User: How does an antibody grip a surface where greasy side chains lie among charges and polar loops, covering the first without stranding the rest? The target is a DUF2750 domain-containing protein from Bacillota, and the binder is an antibody Fv.

Target: MNQQEFDSVLKQPSAIRYEYFIKKVADYEEVWGLFDAGWATADDGQGNLCIPFFPREEFAKHCAVAEWSRYKPKSIDLYSFIETWLAGMKKDNLKASIFPTNTNTAIVEIDILVTDLHTELEKYE

Starting binder: VH: QVQLVQSGAEVKKPGASVKVSCKASGYTSTLAPLVWVRQAPGQGLEWMGDLNLYDDELFYSENFKGRVTMTRDTSTSTVYMELSSLRSEDTAVYYCARANIFSNAIAHWGQGTLVTVSS VL: DIQMTQSPSSLSASVGDRVTITCQASQDALNNLSWYQQKPGKAPKLLIYYTNRLQDGVPSRFSGSGSGQDYTLTISSLQPEDFATYYCLQPANGQLTFGQGTKLEIK

Co-folded model of the target and the binder:
């Protein structure tokens, strides 16, 4: 990905970055998070825990600053993400923070994320 | 229910190696890491390392790096931990356990394997 | 590297007492700290994860709190079965680090 695309995507509103995430993870069949013996978490501003996820390594690395500076990008297979990761997050009452930046993010209920990923994947069948 | 059954107690001499097995039943996911924790008599819990069953990635405690090897036999759903160059201070109960992939909370523990290292 | 300091290292208390046990991490635990109970001859039992979330089957007299580097396990009304050793655990820096343990004994 060139620098112009990288910079342009980061400037988009969170709803547009969410759509970018869905398309890219369905296309590449991988999801990126931040890992350091455990996965990074964040507060949604309401006291709820969420886990940040990114469409590409570059975007995850960009967020590895401040309290996340010791975290490193780590990929997750998309089908394991849907079948096991999202199910476990729902059981643990965790939300997904999709494609965060330093200004905002899309906080998404697990069932909605699962539905959107399945809908996008149907395009490749 | 997830159940972890470990191999039986062993007595070893200094300088030898020990290989402890951990057989899982009731697994529904390959994502959760398999964790090894030991406890010397009268001492606290000590993390030894993880095997991520999803991608076979290995994480070792710096205290054990170079002496610990973890392997998996997928045909028998068994993970092995081998500790080499044993010393008397390696006398401990060795636990296999299963952690949550997000929190690293360790909810499921094997029964423990006592390894005694004596001359 | 992460250092986890539990306090106190041992504690004597009576049935019905309120007990607090603390863990101080050398680095921010990012609200991801878990607590374990261990009785002699048995494997540890998970009590609390993500700082304040109660594991299924654990009595509600157990609670957790904290943020940053300072975390607390509380038993609101001590029961006879609660005499055990307690450990905290933090994942950070490629490692899982246990506290040294707190032995809770009957007074």
């Amino acid at each position: 990905m060139n620098q112009q695309e990288f910079d342009s995507v980061l400037k988009q509103p969170s709803a547009i970055r969410y759509e970018y995430f869905i398309k890219k993870v369905a296309d590449y069949e991988e999801v990126w998070g931040l890992f350091d013996a455990g996965w990074a978490t964040a507060d949604d501003g309401q006291g709820n825990l969420c886990i940040p996820f990114f469409p590409r390594e570059e975007f995850a690395k960009h967020c590895a600053v401040a309290e996340w500076s010791r975290y490193k990008p780590k990929s997750i297979d998309l089908y394991s993400f849907i079948e096991t990761w999202l199910a476990g997050m729902k059981k643990d009452n965790l939300k997904a923070s999709i494609f965060p930046t330093n200004t905002n993010t899309a906080i998404v209920e697990i069932d909605i994320l699962v539905t959107d990923l399945h809908t996008e994947l149907e395009k490749y069948e | 229910q997830v159940q972890l059954v470990q191999s039986g107690a062993e007595v070893k001499k200094p300088g030898a190696s020990v290989k402890v097995s951990c057989k899982a039943s009731g697994y529904t996911s390959t994502l959760a890491p398999l964790v090894w924790v030991r406890q010397a008599p009268g001492q606290g819990l000590e993390w030894m390392g993880d095997l991520n069953l999803y991608d076979d990635e290995l994480f070792y405690s710096e205290n054990f790096k170079g002496r610990v090897t973890m392997t998996r036999d997928t045909s028998t759903s068994t993970v092995y931990m081998e500790l080499s160059s044993l010393r008397s201070e390696d006398t401990a109960v060795y636990y296999c356990a299963r952690a949550n992939i997000f929190s690293n909370a360790i909810a499921h523990w094997g029964q423990g394997t006592l390894v005694t290292v004596s001359s | 590297d992460i250092q986890m300091t539990q306090s106190p290292s041992s504690l004597s208390a009576s049935v019905g007492d309120r007990v607090t046990i603390t863990c101080q991490a050398s680095q921010d635990a990012l609200n991801n700290l878990s607590w374990y109970q261990q009785k002699p001859g048995k494997a540890p039992k998970l009590l609390i994860y993500y700082t304040n979330r109660l594991q299924d089957g654990v009595p509600s007299r157990f609670s957790g709190s904290g943020s940053g580097q300072d975390y607390t396990l509380t038993i609101s009304s001590l029961q006879p079965e609660d005499f055990a050793t307690y450990y905290c655990l933090q994942p950070a820096n490629g490692q899982l680090t246990f506290g040294q343990g707190t032995k809770l004994e009957i007074k």

Advisor: It has to match shape and replace the hydrogen bonds lost when water leaves. All structures and binding outcomes here are predicted from modeled complexes, not measured. Numbering runs sequentially along each chain, without an antibody numbering scheme. The starting binder, our initial working design, has no reliable pose.

User: How would you describe the impact of heavy-chain p.Ile101Phe + light-chain p.Ala92Asn?

Advisor: Negative, the predictions say. CDR-H3 gains an aromatic ring and CDR-L3 an amide, but neither design docks convincingly, so contacts offer no explanation.

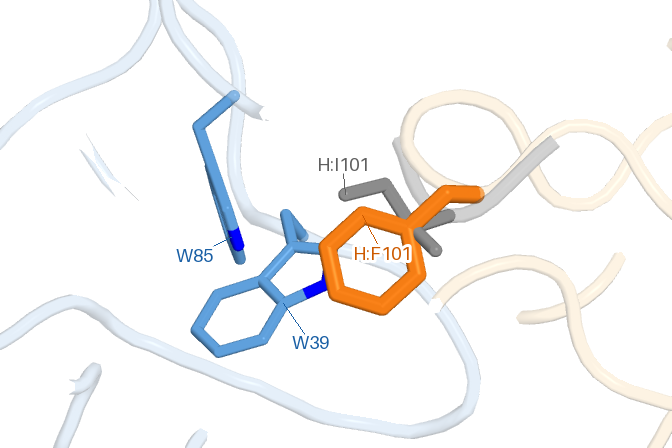
Heavy-chain p.Ile101Phe, with the old side chain gray, the new one orange and target Trp39 and Trp85 blue. Here and below, any dashes link polar atoms that lie close in one sampled model; only those that persist from model to model count as bonds in the text.

User: What is the expected outcome of heavy-chain p.Ile101Trp + p.Phe102Asn?

Advisor: Probably diminished binding. CDR-H3 gains bulk at one position and loses a hydrophobic ring at the next. The pose stays uncertain, and neither substitution can be singled out.

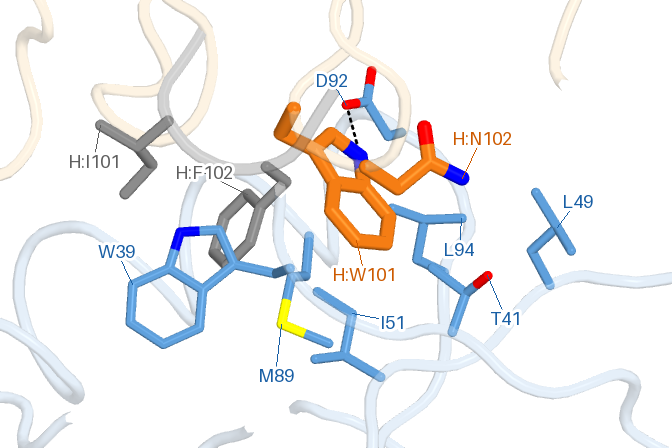
Heavy-chain p.Ile101Trp + p.Phe102Asn near target Trp39, Ile51, Met89 and Leu94.

User: Is binding gained or reduced with light-chain p.Asp28Glu?

Advisor: Gained, in the prediction, and this mutant becomes the working design. A definite pose emerges, with the backbone of this CDR-L1 glutamate hydrogen-bonding to target Arg70. That bond doesn't explain why a longer side chain helps.

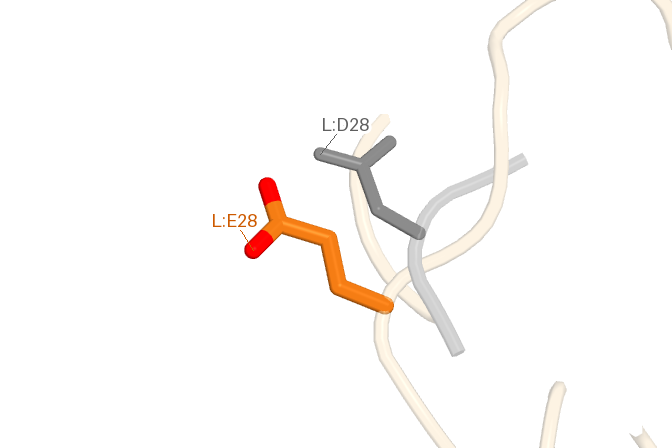
Light-chain p.Asp28Glu, with the old binder laid onto the new pose and no target residue close enough to draw.

User: Does binding survive light-chain p.Leu30Gly + p.Pro91Thr intact?

Advisor: No, it is predicted to weaken greatly. In the working design, CDR-L1 Leu30 rests against target Glu67, Arg70 and Tyr71, and CDR-L3 Pro91 against target Ala37. The mutant has no dependable pose, perhaps because it both removes packing and loosens the loops.

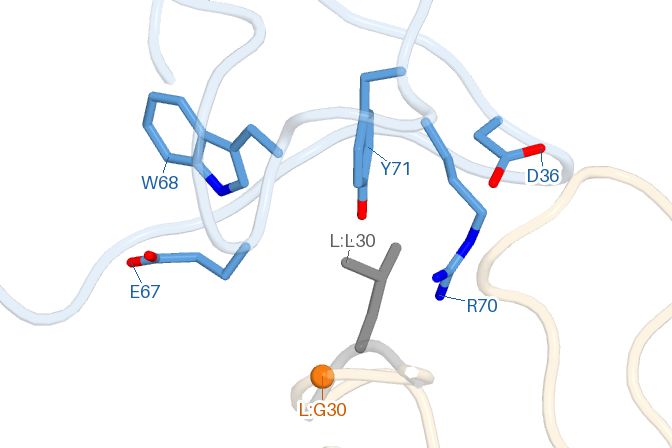
Light-chain p.Leu30Gly laid onto the earlier pose, near target Glu67, Arg70 and Tyr71.

User: Is binding enhanced by light-chain p.Arg53Asn?

Advisor: No, modeled binding is sharply diminished, and the pose becomes uncertain. This CDR-L2 arginine lies against target Leu49. Asparagine may lack the reach, or the positive charge, to suit this acidic neighborhood.

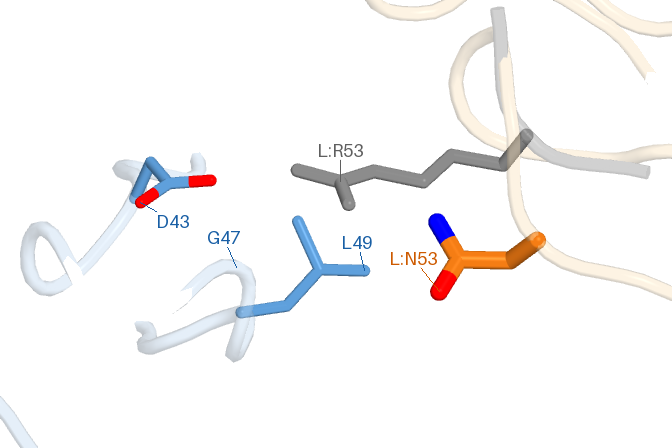
Light-chain p.Arg53Asn near target Asp43, Gly47 and Leu49.

User: Does light-chain p.Leu30Glu bind less well than the working design?

Advisor: Yes, less well by prediction, with no settled pose. It puts a carboxylate where leucine meets target Glu67, Arg70 and Tyr71. Repulsion from Glu67 and the cost of burying a charge are plausible causes.

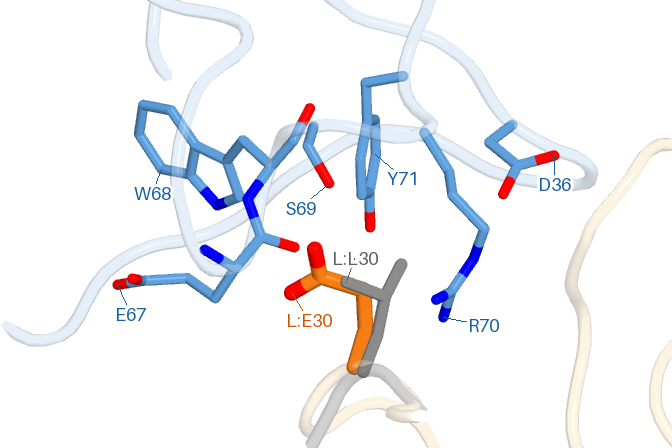
Light-chain p.Leu30Glu laid onto the earlier pose, near target Glu67, Arg70 and Tyr71.

User: What impact does heavy-chain p.Asn104Leu have?

Advisor: Negligible, most likely, so the working design stands. This CDR-H3 asparagine touches target Gly38 and hydrogen-bonds to the target's Trp39 backbone. Leucine gives up the bond but covers target Ala37 and Gly38, apparently an even trade.

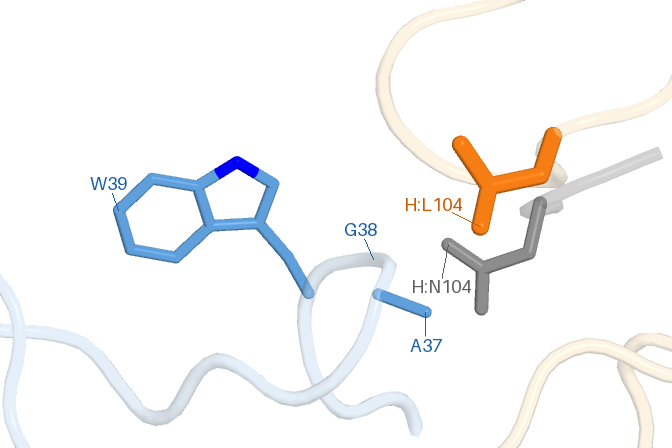
Heavy-chain p.Asn104Leu beside target Ala37, Gly38 and Trp39.

User: What should we expect from light-chain p.Asn31Tyr + p.Asn32His?

Advisor: Greatly improved predicted binding, and both are carried forward. In CDR-L1, Asn31 has no consistent contact and Asn32 only grazes target Tyr71. Now Tyr31 spreads over target Thr41, Ala42, Asp43 and Leu49, while His32 hydrogen-bonds to target Thr41 and the Trp39 backbone. A broad ring beside a hydrogen-bonding one seems to suit this loop, though their shares are not separable here. Light-chain Arg53 also shifts from target Leu49 to the target's Asp92 backbone.

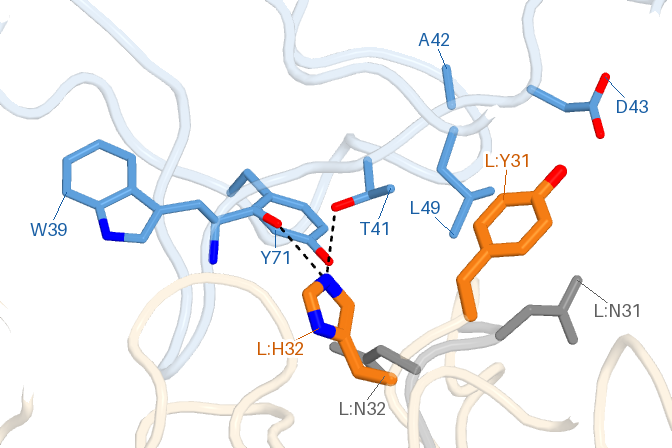
Light-chain p.Asn31Tyr + p.Asn32His near target Trp39, Thr41, Ala42, Asp43 and Leu49, with the old binder laid onto the new pose.

User: Does light-chain p.Glu28Asp gain or reduce binding?

Advisor: It greatly reduces predicted binding. The backbone bond to target Arg70 persists, and light-chain Arg53 even gains a salt bridge to target Asp43. However, light-chain Tyr31 leaves target Thr41 and Ala42, and heavy-chain Asn104 loses a bond to the target's Ala37 backbone. Glutamate may help indirectly, by positioning CDR-L1.

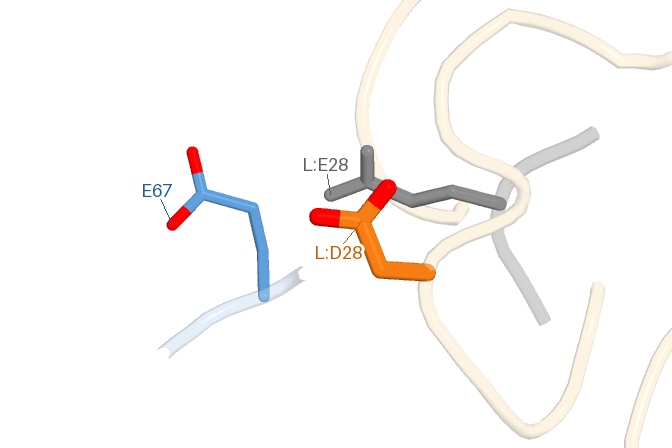
Light-chain p.Glu28Asp near target Glu67.

User: Does binding survive heavy-chain p.Tyr54Glu + light-chain p.Thr51Ile?

Advisor: Yes, it is predicted to improve, making this the working design. In CDR-H2, Tyr54 leans on target Trp85, whereas Glu54 hydrogen-bonds to target Ser80 and Thr84, helix hydroxyls that suit a carboxylate. Heavy-chain Asp55 loses its salt bridge to target Lys74, and light-chain Arg53 returns to target Leu49. Light-chain position 51 makes no lasting contact either way, so glutamate is the likelier contributor, though it isn't isolated.

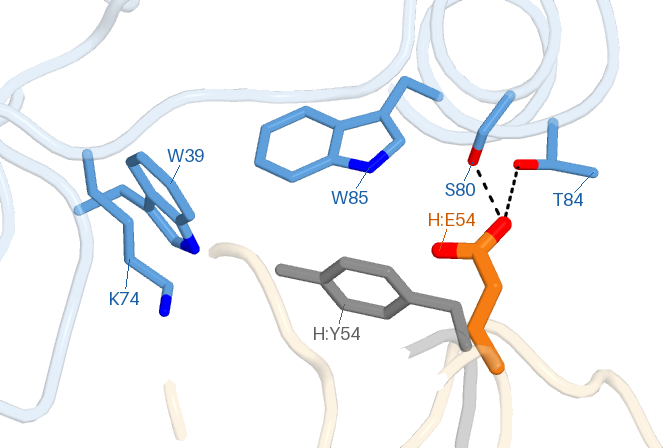
Heavy-chain p.Tyr54Glu near target Ser80, Thr84 and Trp85.

User: Does light-chain p.Leu30Tyr + p.Gln95Ile enhance binding?

Advisor: No, computed binding is diminished. Tyr30 keeps leucine's contact with target Glu67 but loses target Tyr71, while CDR-L3 position 95 only brushes target Ala37 either way. Light-chain Glu28 loses its bond to target Arg70, and heavy-chain Phe59 leaves target Phe35. The ring may fit poorly where leucine sits.

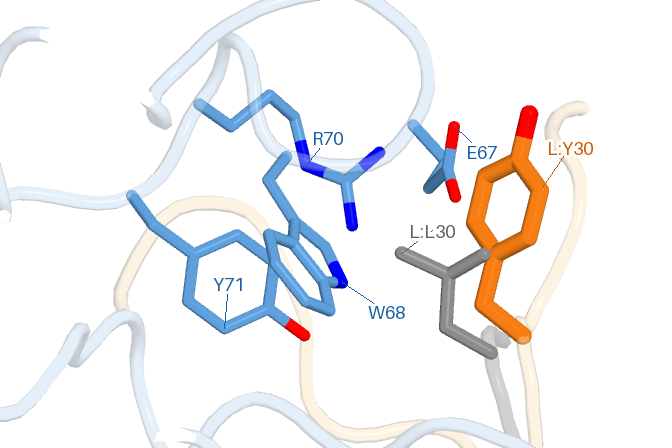
Light-chain p.Leu30Tyr near target Glu67, Arg70 and Tyr71.

User: Does heavy-chain p.Glu54Trp + light-chain p.Tyr31Asn bind less well than the working design?

Advisor: Yes, far less well in the models, with no trustworthy pose. It removes both the carboxylate bonded to target Ser80 and Thr84 and the ring covering target Thr41, Ala42 and Leu49. Either loss could matter.

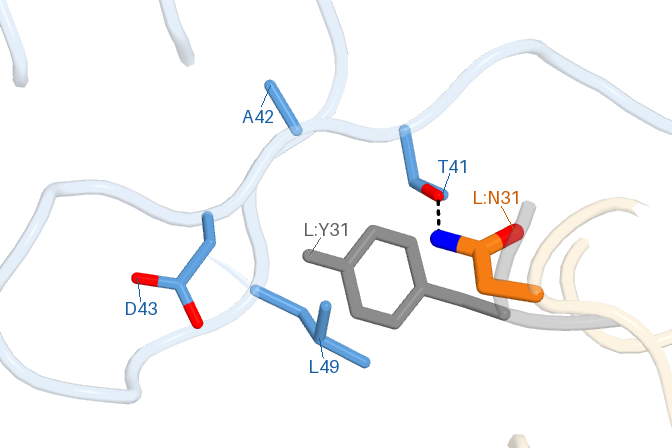
Light-chain p.Tyr31Asn near target Thr41, Ala42, Asp43 and Leu49.

User: How would you describe the impact of heavy-chain p.Glu57Asp + light-chain p.His32Thr?

Advisor: Negative, most likely. CDR-H2 Asp57 keeps glutamate's salt bridge to target Lys74. Thr32, however, only skims target Trp39 and Thr41, seemingly too short to make histidine's hydrogen bonds. The light-chain Glu28 bond to target Arg70 also disappears.

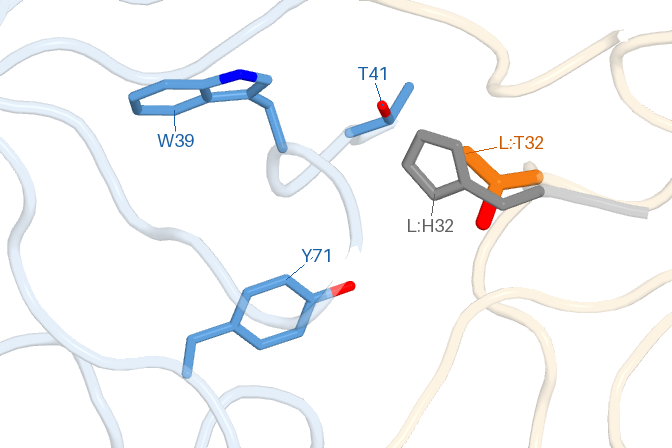
Light-chain p.His32Thr near target Trp39, Thr41 and Tyr71.

User: What is the expected outcome of heavy-chain p.Glu57Asp + light-chain p.Tyr31Trp?

Advisor: Probably unchanged binding, and neither is adopted. The salt bridge to target Lys74 holds, and tryptophan covers tyrosine's patch plus target Asp43. Since Asp57 is tolerated here, losing His32 probably explains the previous mutant's decline.

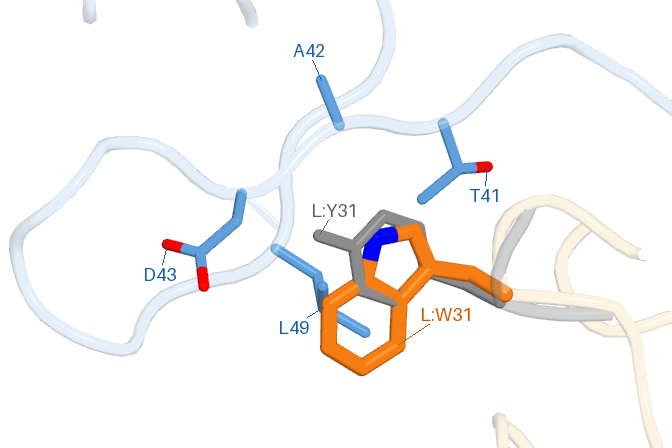
Light-chain p.Tyr31Trp beside target Thr41, Ala42, Asp43 and Leu49.

User: Is binding gained or reduced with light-chain p.Tyr31Asn alone?

Advisor: Reduced, by prediction. Asparagine hydrogen-bonds to the target's Thr41 backbone, which apparently cannot replace the ring's packing on target Thr41, Ala42 and Leu49. The drop is smaller than when heavy-chain p.Glu54Trp accompanies it, suggesting that substitution does its own harm.

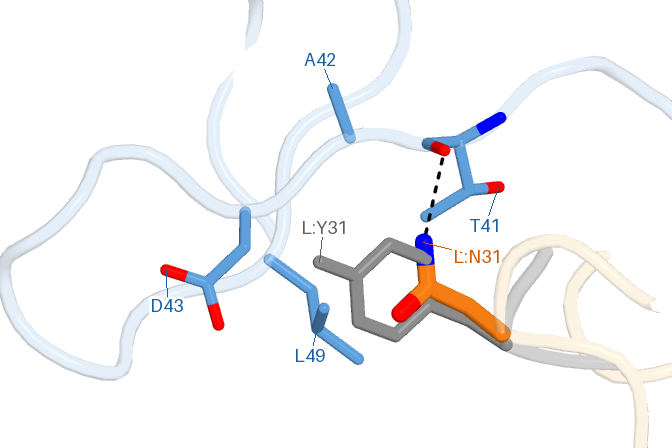
Light-chain p.Tyr31Asn beside target Thr41, Ala42, Asp43 and Leu49.

User: Does binding survive heavy-chain p.Phe59Leu + p.Asn104Asp intact?

Advisor: Yes, essentially intact as modeled, so the working design stays. CDR-H2 position 59 trades target Phe35 for target Ala37. Asp104 loses asparagine's bond to the target's Ala37 backbone and makes only glancing contact, while light-chain Pro91 gains target Gly38. Both positions seem accommodating.

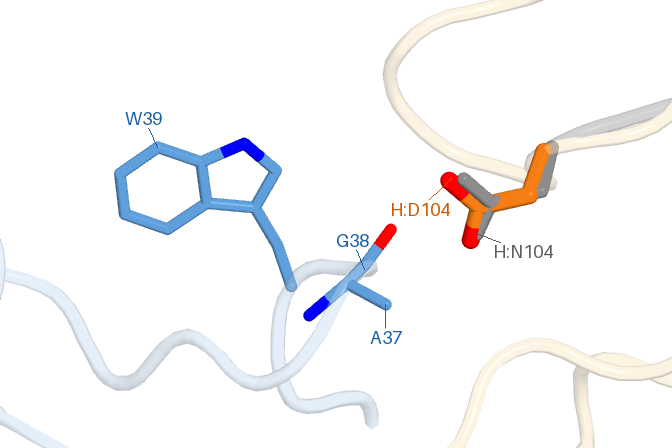
Heavy-chain p.Asn104Asp near target Ala37, Gly38 and Trp39.

User: Which design is best overall, and what does this target want?

Advisor: The best carries heavy-chain p.Tyr54Glu and light-chain p.Asp28Glu + p.Asn31Tyr + p.Asn32His + p.Thr51Ile. It has a confident modeled interface and far better predicted binding than the start.

Final binder: VH: QVQLVQSGAEVKKPGASVKVSCKASGYTSTLAPLVWVRQAPGQGLEWMGDLNLEDDELFYSENFKGRVTMTRDTSTSTVYMELSSLRSEDTAVYYCARANIFSNAIAHWGQGTLVTVSS VL: DIQMTQSPSSLSASVGDRVTITCQASQEALYHLSWYQQKPGKAPKLLIYYINRLQDGVPSRFSGSGSGQDYTLTISSLQPEDFATYYCLQPANGQLTFGQGTKLEIK

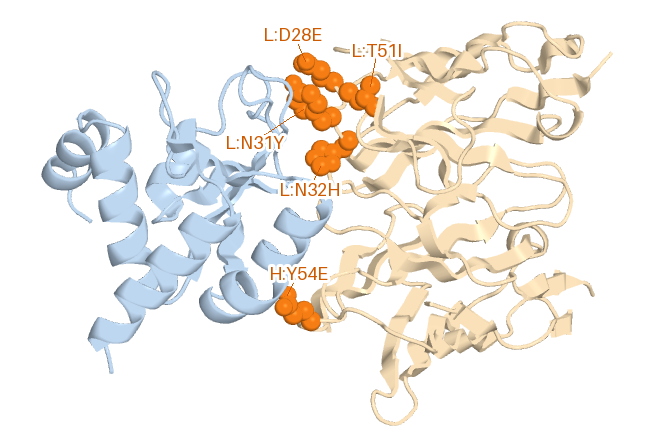
The whole final complex, with the target pale blue, the binder pale orange and side chains that differ from the start as orange spheres.

In the light chain, the predictions favor glutamate at 28, leucine at 30 against target Glu67 and Tyr71, tyrosine or tryptophan at 31 over target Thr41, Ala42 and Leu49, and histidine at 32 bonding to target Trp39 and Thr41. They also favor keeping the long arginine at 53.

In the heavy chain, they favor glutamate at 54 for target Ser80 and Thr84, and either acid at 57 for target Lys74. Hydrophobic Ile101 and Phe102 cover target Trp85, with Phe102 also reaching target Ile51, Met89 and Leu94, though neither is tested alone. Positions 59 and 104 appear more forgiving.

The predictions argue against shortening light-chain 28, 31 or 53, or putting glutamate at light-chain 30. On evidence from paired substitutions, they also disfavor glycine or tyrosine at light-chain 30, threonine at light-chain 32 and tryptophan at heavy-chain 54.